Client: The target is an HNH endonuclease signature motif containing protein from Morganellaceae, or possibly one domain of it.

Target sequence: MTKVQREKLRMLFGGKCAYCGCELPEKGWHADHLEPIVRKMTQDMEAAKKGQFKYKATGECYHPERDNEDNLVPACKSCNIYKSSNDIEAFRRIITSFAVNSLARTQSLRAATRFGILTVDESPVTFWFEKYQESTS

The starting minibinder, 76 residues long: QEIDIDKLIDYFPKEIHEPLRNVVDYAEKHLPKKTTLEVEFPQDEDTKRRMTVEFVRDKDGKLKAFDKGVEDEPLQ

The two are predicted to dock like this:
Amino acid sequence: MTKVQREKLRMLFGGKCAYCGCELPEKGWHADHLEPIVRKMTQDMEAAKKGQFKYKATGECYHPERDNEDNLVPACKSCNIYKSSNDIEAFRRIITSFAVNSLARTQSLRAATRFGILTVDESPVTFWFEKYQESTS
Amino acid sequence: QEIDIDKLIDYFPKEIHEPLRNVVDYAEKHLPKKTTLEVEFPQDEDTKRRMTVEFVRDKDGKLKAFDKGVEDEPLQ
């Protein structure tokens, strides 16, 4: 990807992460496949003999037809990691579940809820790209 | 973050589902206290990404999984 192509992508949704809407720095954000290409993995068989489970990408993928500019959106590092190779609806479910799952596992967060300091919105998340509107003159 | 073993495939990307099944099969057969899955791939032209999942058997013998997170390294 050229510097010009990368800057065009960064600005696609107003210079913000396609998902969470945070401002994107010049560096440290990723071109993310909106519909995942799903990499093929191979196992390190020497590690396997020792009970170690190490896998590496082969360079191939299950959906090579998705590897094109029309399937790229800009994402901050955090959202790129959380989305990984999940499709949009799987990613939506994962993000939407964060608060409930965190409360289930964390006594102090449950206490904060009981004292009214924290409230949970379980509504499905709406991503920035789904609500982004280009400026009108 | 702890993940219910019955929900592993729903939580992780499809590309690591076979690796996850292999680790779970190993853990059920050999009953280790701790096992780690490591998956590494190029994220983009300049970045290598490593994902780590830890499998731990609790004192009751129940297998639990923890997402240990993701590390990005420059390709140099």
């Amino acid at each position: 990807m050229t510097k010009v192509q990368r800057e065009k992508l960064r600005m696609l949704f107003g210079g913000k992460c396609a998902y969470c809407g945070c401002e994107l720095p010049e560096k440290g954000w990723h071109a993310d496949h909106l519909e995942p290409i799903v990499r093929k993995m191979t196992q390190d068989m020497e590690a396997a003999k020792k009970g170690q489970f190490k896998y590496k990408a082969t360079g191939e993928c299950y959906h090579p037809e998705r590897d094109n500019e029309d399937n790229l959106v800009p994402a901050c590092k955090s959202c790129n990691i959380y989305k990984s190779s999940n499709d949009i609806e799987a990613f939506r479910r994962i993000i939407t579940s964060f608060a409930v799952n965190s409360l289930a596992r964390t006594q102090s967060l449950r206490a904060a809820t009981r004292f009214g300091i924290l409230t949970v919105d379980e509504s499905p998340v709406t991503f920035w790209f789904e609500k982004y509107q280009e400026s009108t003159s | 973050q702890e993940i219910d073993i019955d929900k592993l495939i729903d939580y992780f990307p499809k590309e690591i589902h076979e690796p996850l099944r292999n680790v779970v099969d190993y853990a059920e057969k050999h009953l280790p206290k701790k096992t780690t899955l490591e998956v590494e791939f190029p994220q983009d032209e300049d970045t290598k990404r490593r994902m780590t999942v830890e499998f731990v058997r609790d004192k009751d013998g129940k297998l639990k999984a923890f997402d240990k997170g993701v590390e990005d390294e420059p390709l140099q």

Where does it sit?

Consultant: Its first strand pairs with the target strand running from Phe53 to Ala57, and its helix lies against target Phe53 and Tyr55. Other parts reach target His30, Arg39 and the stretch from Lys77 to Ser85. All structures and outcomes here are computed predictions, untested by experiment. Each round starts from the best design so far, the incumbent, and every mutation is in the binder.

Client: Would Pro19 to Leu with Asn22 to Val hurt binding? In the helix, Pro19 rests on target Tyr55 and Asn22 hydrogen-bonds to it.

Consultant: Yes, it's predicted to hurt. Leu19 still meets Tyr55, but Val22 makes no lasting contact. The lost hydrogen bond may be responsible, though neither mutation is tested alone.

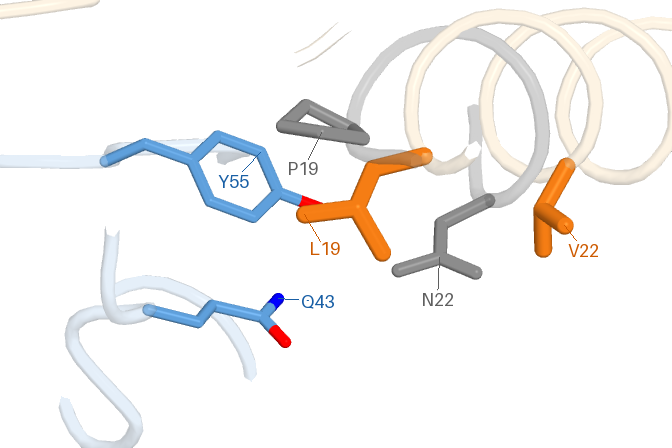
Pro19 to Leu and Asn22 to Val near target Gln43 and Tyr55, with old side chains gray, new ones orange and target residues blue. Each close-up shows one of several predicted models, with close polar atoms joined by dashes; the description keeps to bonds found in a majority of the models.

Client: Does Glu45 to Thr with Arg49 to Leu make a better binder? Loop residue Glu45 hydrogen-bonds to the backbone of target Met1, and Arg49, on the second strand, to target Asn80.

Consultant: No, a poorer one is predicted. The binder shifts, with Thr45 against target His30, Asp32 and Asn80, and Leu49 on target Ile81. These contacts apparently don't repay the original polar links.

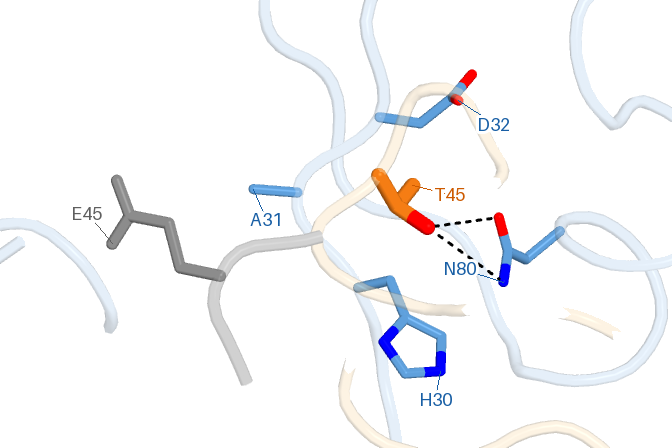
Glu45 to Thr near target His30, Ala31, Asp32 and Asn80, with the old binder overlaid on the new pose.

Client: If I introduce Glu15 to Leu, does binding go down? This helix residue touches target Arg39 and Met41, hydrogen-bonding to the Arg39 backbone and target Ser85.

Consultant: Yes, predicted binding drops. Leucine keeps Met41 and a backbone bond to Ser85 but loses Arg39, which suggests this spot needs a side chain that accepts hydrogen bonds.

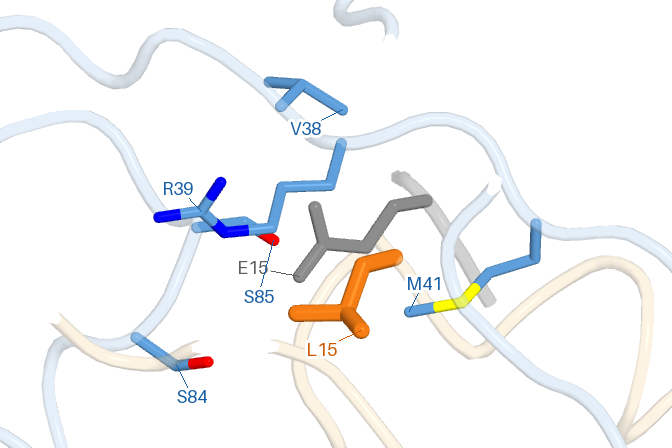
Glu15 to Leu amid target Val38, Arg39, Met41, Ser84 and Ser85.

Client: Does Val23 to Phe with Glu40 to Lys leave binding unchanged? Val23 touches target Phe53 from the helix. Glu40 pairs its backbone with target Tyr55 and Ala57 and lies against target Lys56.

Consultant: No, modelled binding goes down. Those contacts persist, but binder Asn22 loses Tyr55 and binder Thr35 loses Phe53. The larger ring may crowd its neighbours, or Lys40 may repel Lys56.

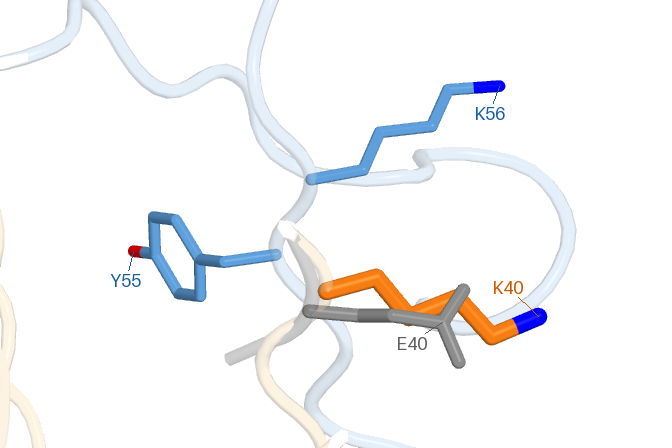
Glu40 to Lys beside target Tyr55 and Lys56.

Client: Would Glu38 to Trp with Asp72 to Gln help or hurt? Glu38 pairs with the backbone of target Phe53 and Tyr55 and touches target Lys54. Asp72, on the third strand, meets target Lys77.

Consultant: Hurt, and badly, by prediction. The binder can't be placed reliably, so there are no new contacts to read. Removing negative charge beside a target lysine is a possible cause, but this round can't say which position matters.

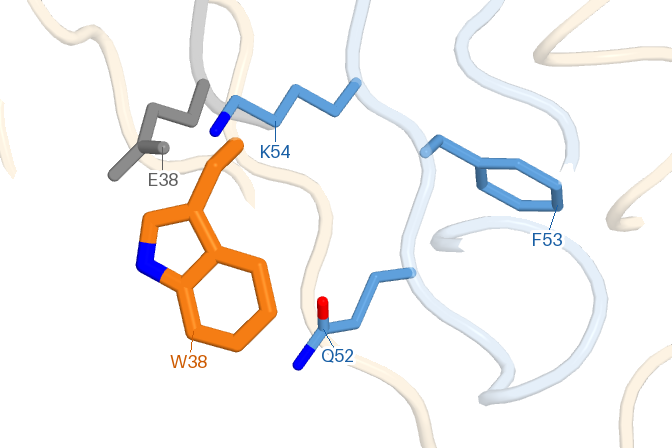
Glu38 to Trp beside target Gln52, Phe53 and Lys54.

Client: Would Glu45 to Asp with Thr47 to Tyr hurt how the binder sticks? Glu45 bonds to the backbone of target Met1, and Thr47, on the second strand, only grazes target His30.

Consultant: No, it's expected to help, and this becomes the incumbent. Asp45 keeps the bond and nestles against Met1. Tyr47 lies on His30 and hydrogen-bonds to the backbone of target Gly28. Binder Asp44 gains a bond to target Ala31, and binder Asp46 a salt bridge with target Arg6. Either mutation, or both, may seat the loop better.

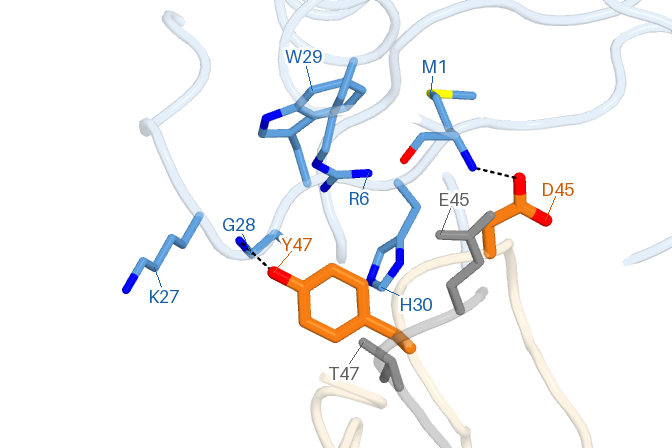
Thr47 to Tyr and Glu45 to Asp with target Met1, Arg6, Lys27, Gly28, Trp29 and His30.

Client: Does Val23 to Met with Val70 to Asp beat the incumbent? Val23 touches target Phe53. Val70, on the third strand, sits against target Ile81, its backbone bonded to target Lys77.

Consultant: No, it's predicted to be a far poorer binder, with no dependable placement. A charge against nonpolar Ile81 is plausibly costly, though Met23 may contribute.

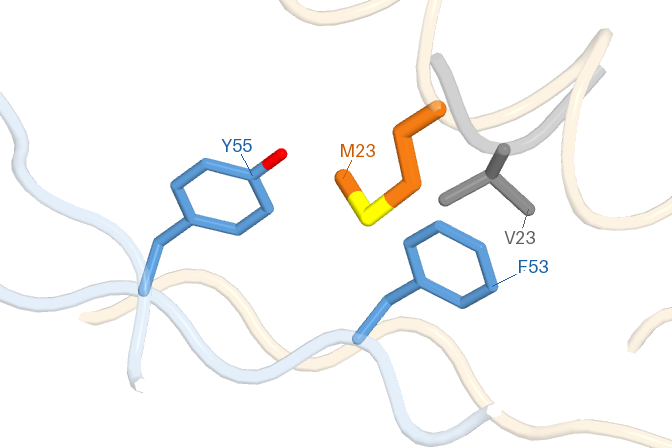
Val23 to Met near target Phe53 and Tyr55, with the variant overlaid on the earlier pose.

Client: If I change Asp46 to Glu, does binding fall? This is the loop residue salt-bridged to target Arg6.

Consultant: No, computed binding rises, and Glu46 is kept. It still touches Arg6, but the salt bridge disappears, as does binder Asp44's hydrogen bond to target His30. The contacts don't explain the gain.

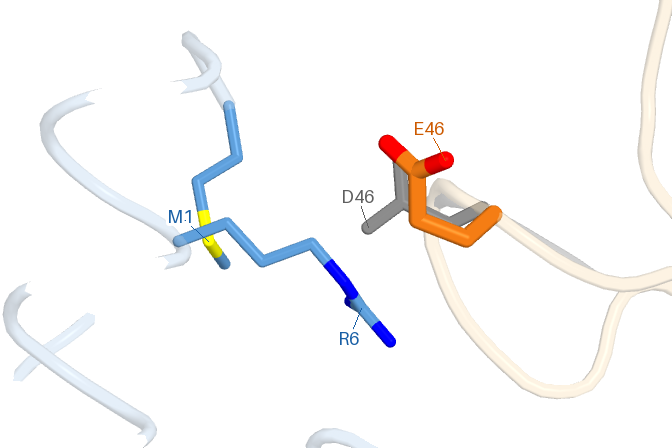
Asp46 to Glu near target Met1 and Arg6.

Client: Does Val70 to Ile leave binding unchanged? The valine still has its contact with target Ile81 and its backbone bond to target Lys77.

Consultant: Yes, about unchanged in the prediction, so Val70 stays. Isoleucine drops the bond but keeps Ile81, and that similar nonpolar contact seems sufficient.

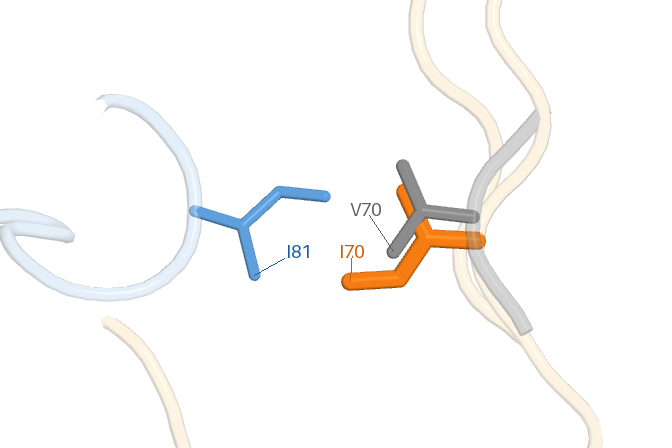
Val70 to Ile beside target Ile81.

Client: Would Asn22 to Phe with Glu38 to Trp help or hurt? Asn22 bonds to target Tyr55, and Glu38, besides pairing strands, now has a salt bridge to target Lys54.

Consultant: Neither, really, as modelled, and the incumbent stands. Phe22 trades the hydrogen bond for contact with target Phe53, perhaps an even exchange. Trp38 keeps the pairing and still touches Lys54. That tolerance points to Gln72 as the likelier problem in the earlier Trp38 round.

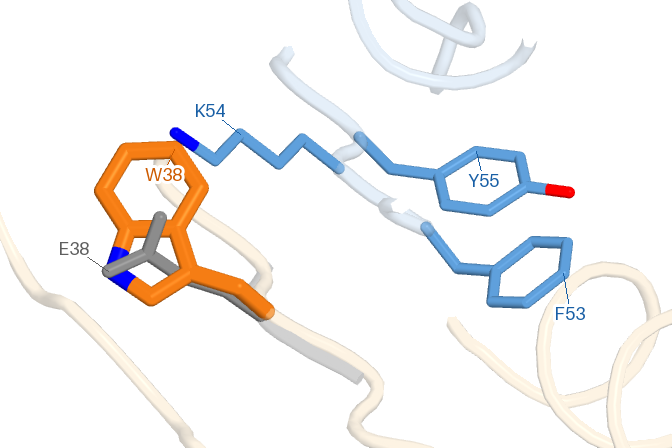
Glu38 to Trp alongside target Phe53, Lys54 and Tyr55.

Client: Would Val70 to Met with Asp72 to Ser hurt? Val70 meets target Ile81, while Asp72 now hydrogen-bonds to target His30 and forms a salt bridge with target Lys77.

Consultant: Yes, it's predicted to hurt a great deal. Met70 keeps Ile81, but Ser72 only brushes the target, and binder Arg49 loses its bond to His30. Both rounds that remove Asp72 fare badly, so its charge probably matters, although neither isolates it.

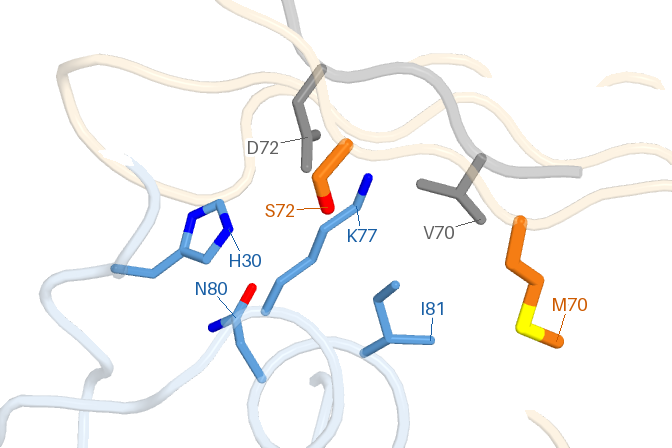
Asp72 to Ser and Val70 to Met with target His30, Lys77, Asn80 and Ile81.

Client: Is the version with Glu40 to Ile and Asp45 to Lys a better binder? Glu40 pairs with target Tyr55 and Ala57, and Asp45 holds target Met1.

Consultant: No, it's predicted to be much poorer, and no trustworthy arrangement emerges. Lys45 may be repelled by nearby target Arg6, but I can't separate that from the loss of Glu40.

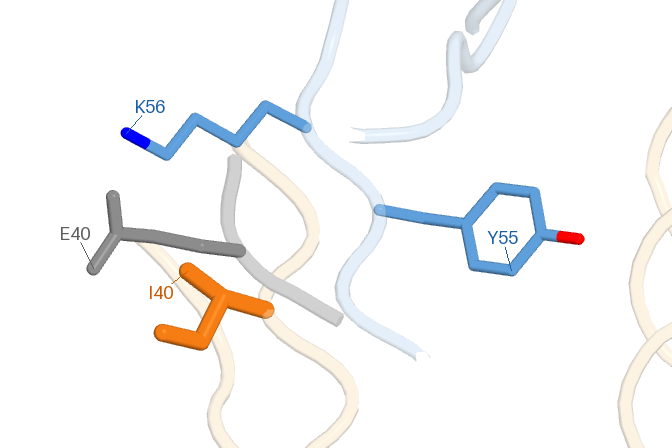
Glu40 to Ile near target Tyr55 and Lys56, with the variant overlaid on the earlier pose.

Client: If I introduce Phe41 to Ile, does binding go down? This first-strand ring lies against target Arg39 and Met41.

Consultant: Yes, it's expected to drop. Ile41 touches both, but binder Gln43 loses hydrogen bonds to target Arg39 and Asn80, and binder Asn22 its bond to target Tyr55. The flat ring may position the strand better than a branched side chain does.

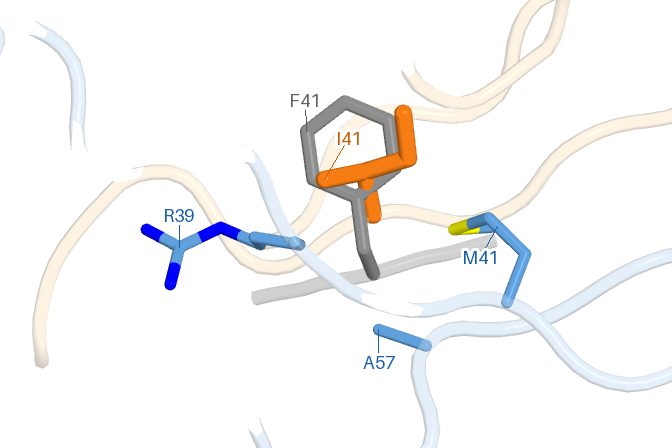
Phe41 to Ile among target Arg39, Met41 and Ala57.

Client: Does Tyr26 to Phe with Asp44 to Thr leave binding as it is? Tyr26 touches target Phe53 from the helix. Asp44, ending the first strand, has a salt bridge to target Arg6 and a bond to the backbone of target Ala31.

Consultant: No, predicted binding falls sharply. Phe26 keeps its contact, whereas Thr44 leaves both partners for target Asn80. The binder shifts, and its Glu15 loses target Arg39. Losing the aspartate seems the likelier cause, though that is unproven.

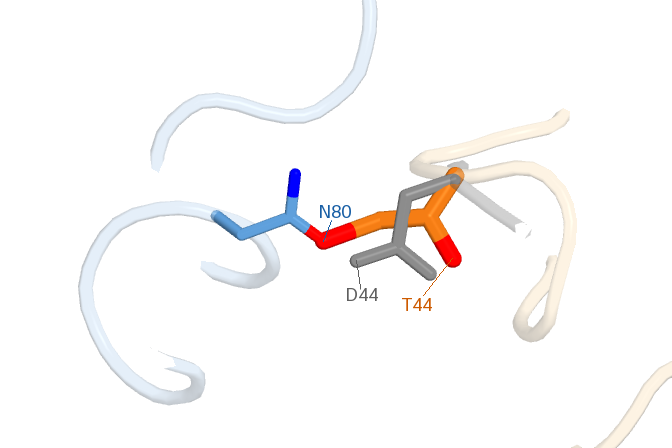
Asp44 to Thr near target Asn80, with the old binder overlaid on the new pose.

Client: Would Phe12 to Tyr with Met51 to Tyr help or hurt? Loop residue Phe12 just skims target Ser84, and Met51, on the second strand, has no consistent target contact.

Consultant: Help, by prediction, and both carry forward. Neither tyrosine engages the target more than its predecessor. Elsewhere, binder Val39 gains target Tyr55, binder Arg49 gains target Ile81, and binder Glu46 forms a salt bridge with target Arg6, while hydrogen bonds to target Ser85 and Lys77 lapse. The benefit may be indirect, through the binder's own fold.

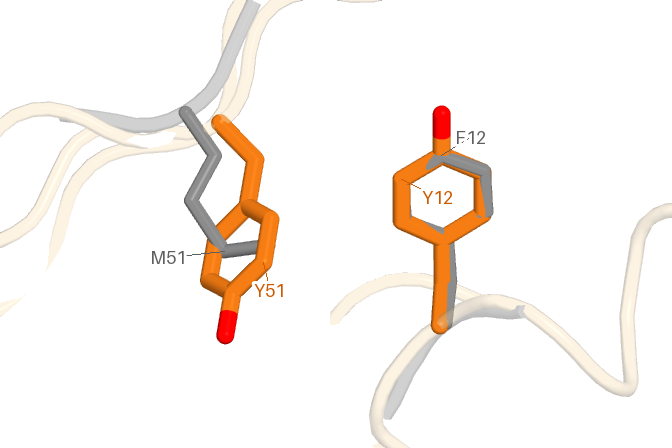
Phe12 to Tyr and Met51 to Tyr, with no target residue near enough to draw.

Client: Would Ile16 to Met with Pro19 to Gly hurt binding? Both are in the helix, where Ile16 has no regular target contact and Pro19 rests on target Tyr55.

Consultant: No, it's predicted to help, making this the incumbent. Met16 stays off the target, Gly19 hardly reaches Tyr55, and binder Lys14 gains a hydrogen bond to the backbone of target Ser85. Perhaps the helix settles differently, but neither mutation can take the credit alone.

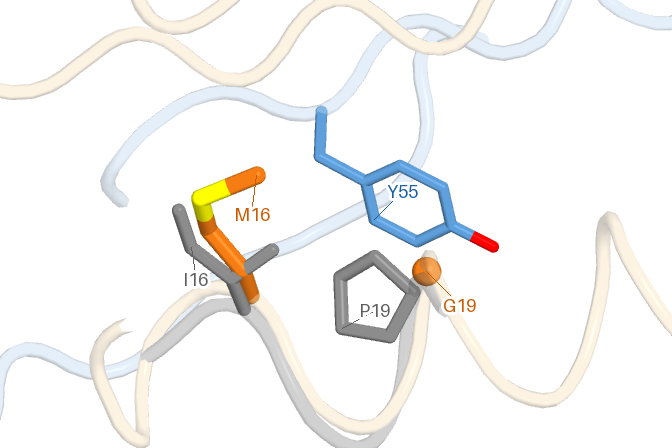
Pro19 to Gly and Ile16 to Met near target Tyr55.

Client: Which design is best overall?

Consultant: That last one, predicted to bind far better than the start. Its new residues are Tyr12, Met16, Gly19, Asp45, Glu46, Tyr47 and Tyr51.

Final sequence: QEIDIDKLIDYYPKEMHEGLRNVVDYAEKHLPKKTTLEVEFPQDDEYKRRYTVEFVRDKDGKLKAFDKGVEDEPLQ

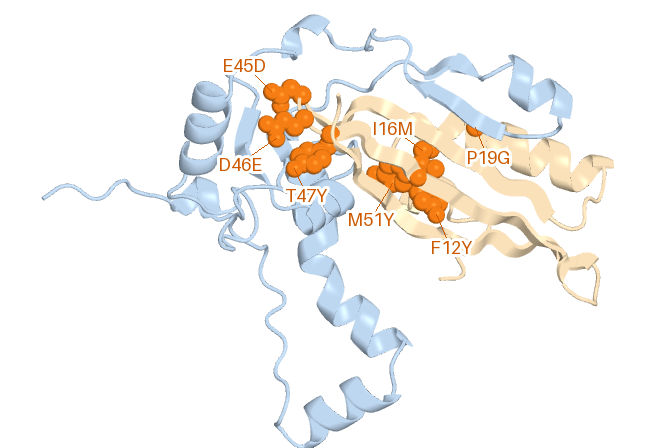
The whole final complex, with the target pale blue, the binder pale orange and side chains that differ from the start as orange spheres.

Client: So what does this target want from a binder?

Consultant: The predictions favor a strand whose backbone, at binder positions 38 and 40, pairs with target Phe53 to Ala57. Binder Val23, Tyr26, Leu37 and Val39 cover the target's aromatic rings there. Against target Arg39 and Met41, the preference is for aromatic Phe41 and hydrogen-bonding Glu15.

They also favor acidic side chains at binder positions 44 to 46 facing target Arg6, with Tyr47 on target His30, Arg49 bonding to target Asn80, and Asp72 beside target Lys77. Position 70 suits valine or isoleucine against target Ile81. Mutations with little direct contact can help too.

They weigh against stripping those acids, and against putting lysine at 40 or 45 or a charge at 70, though most of these warnings rest on paired mutations.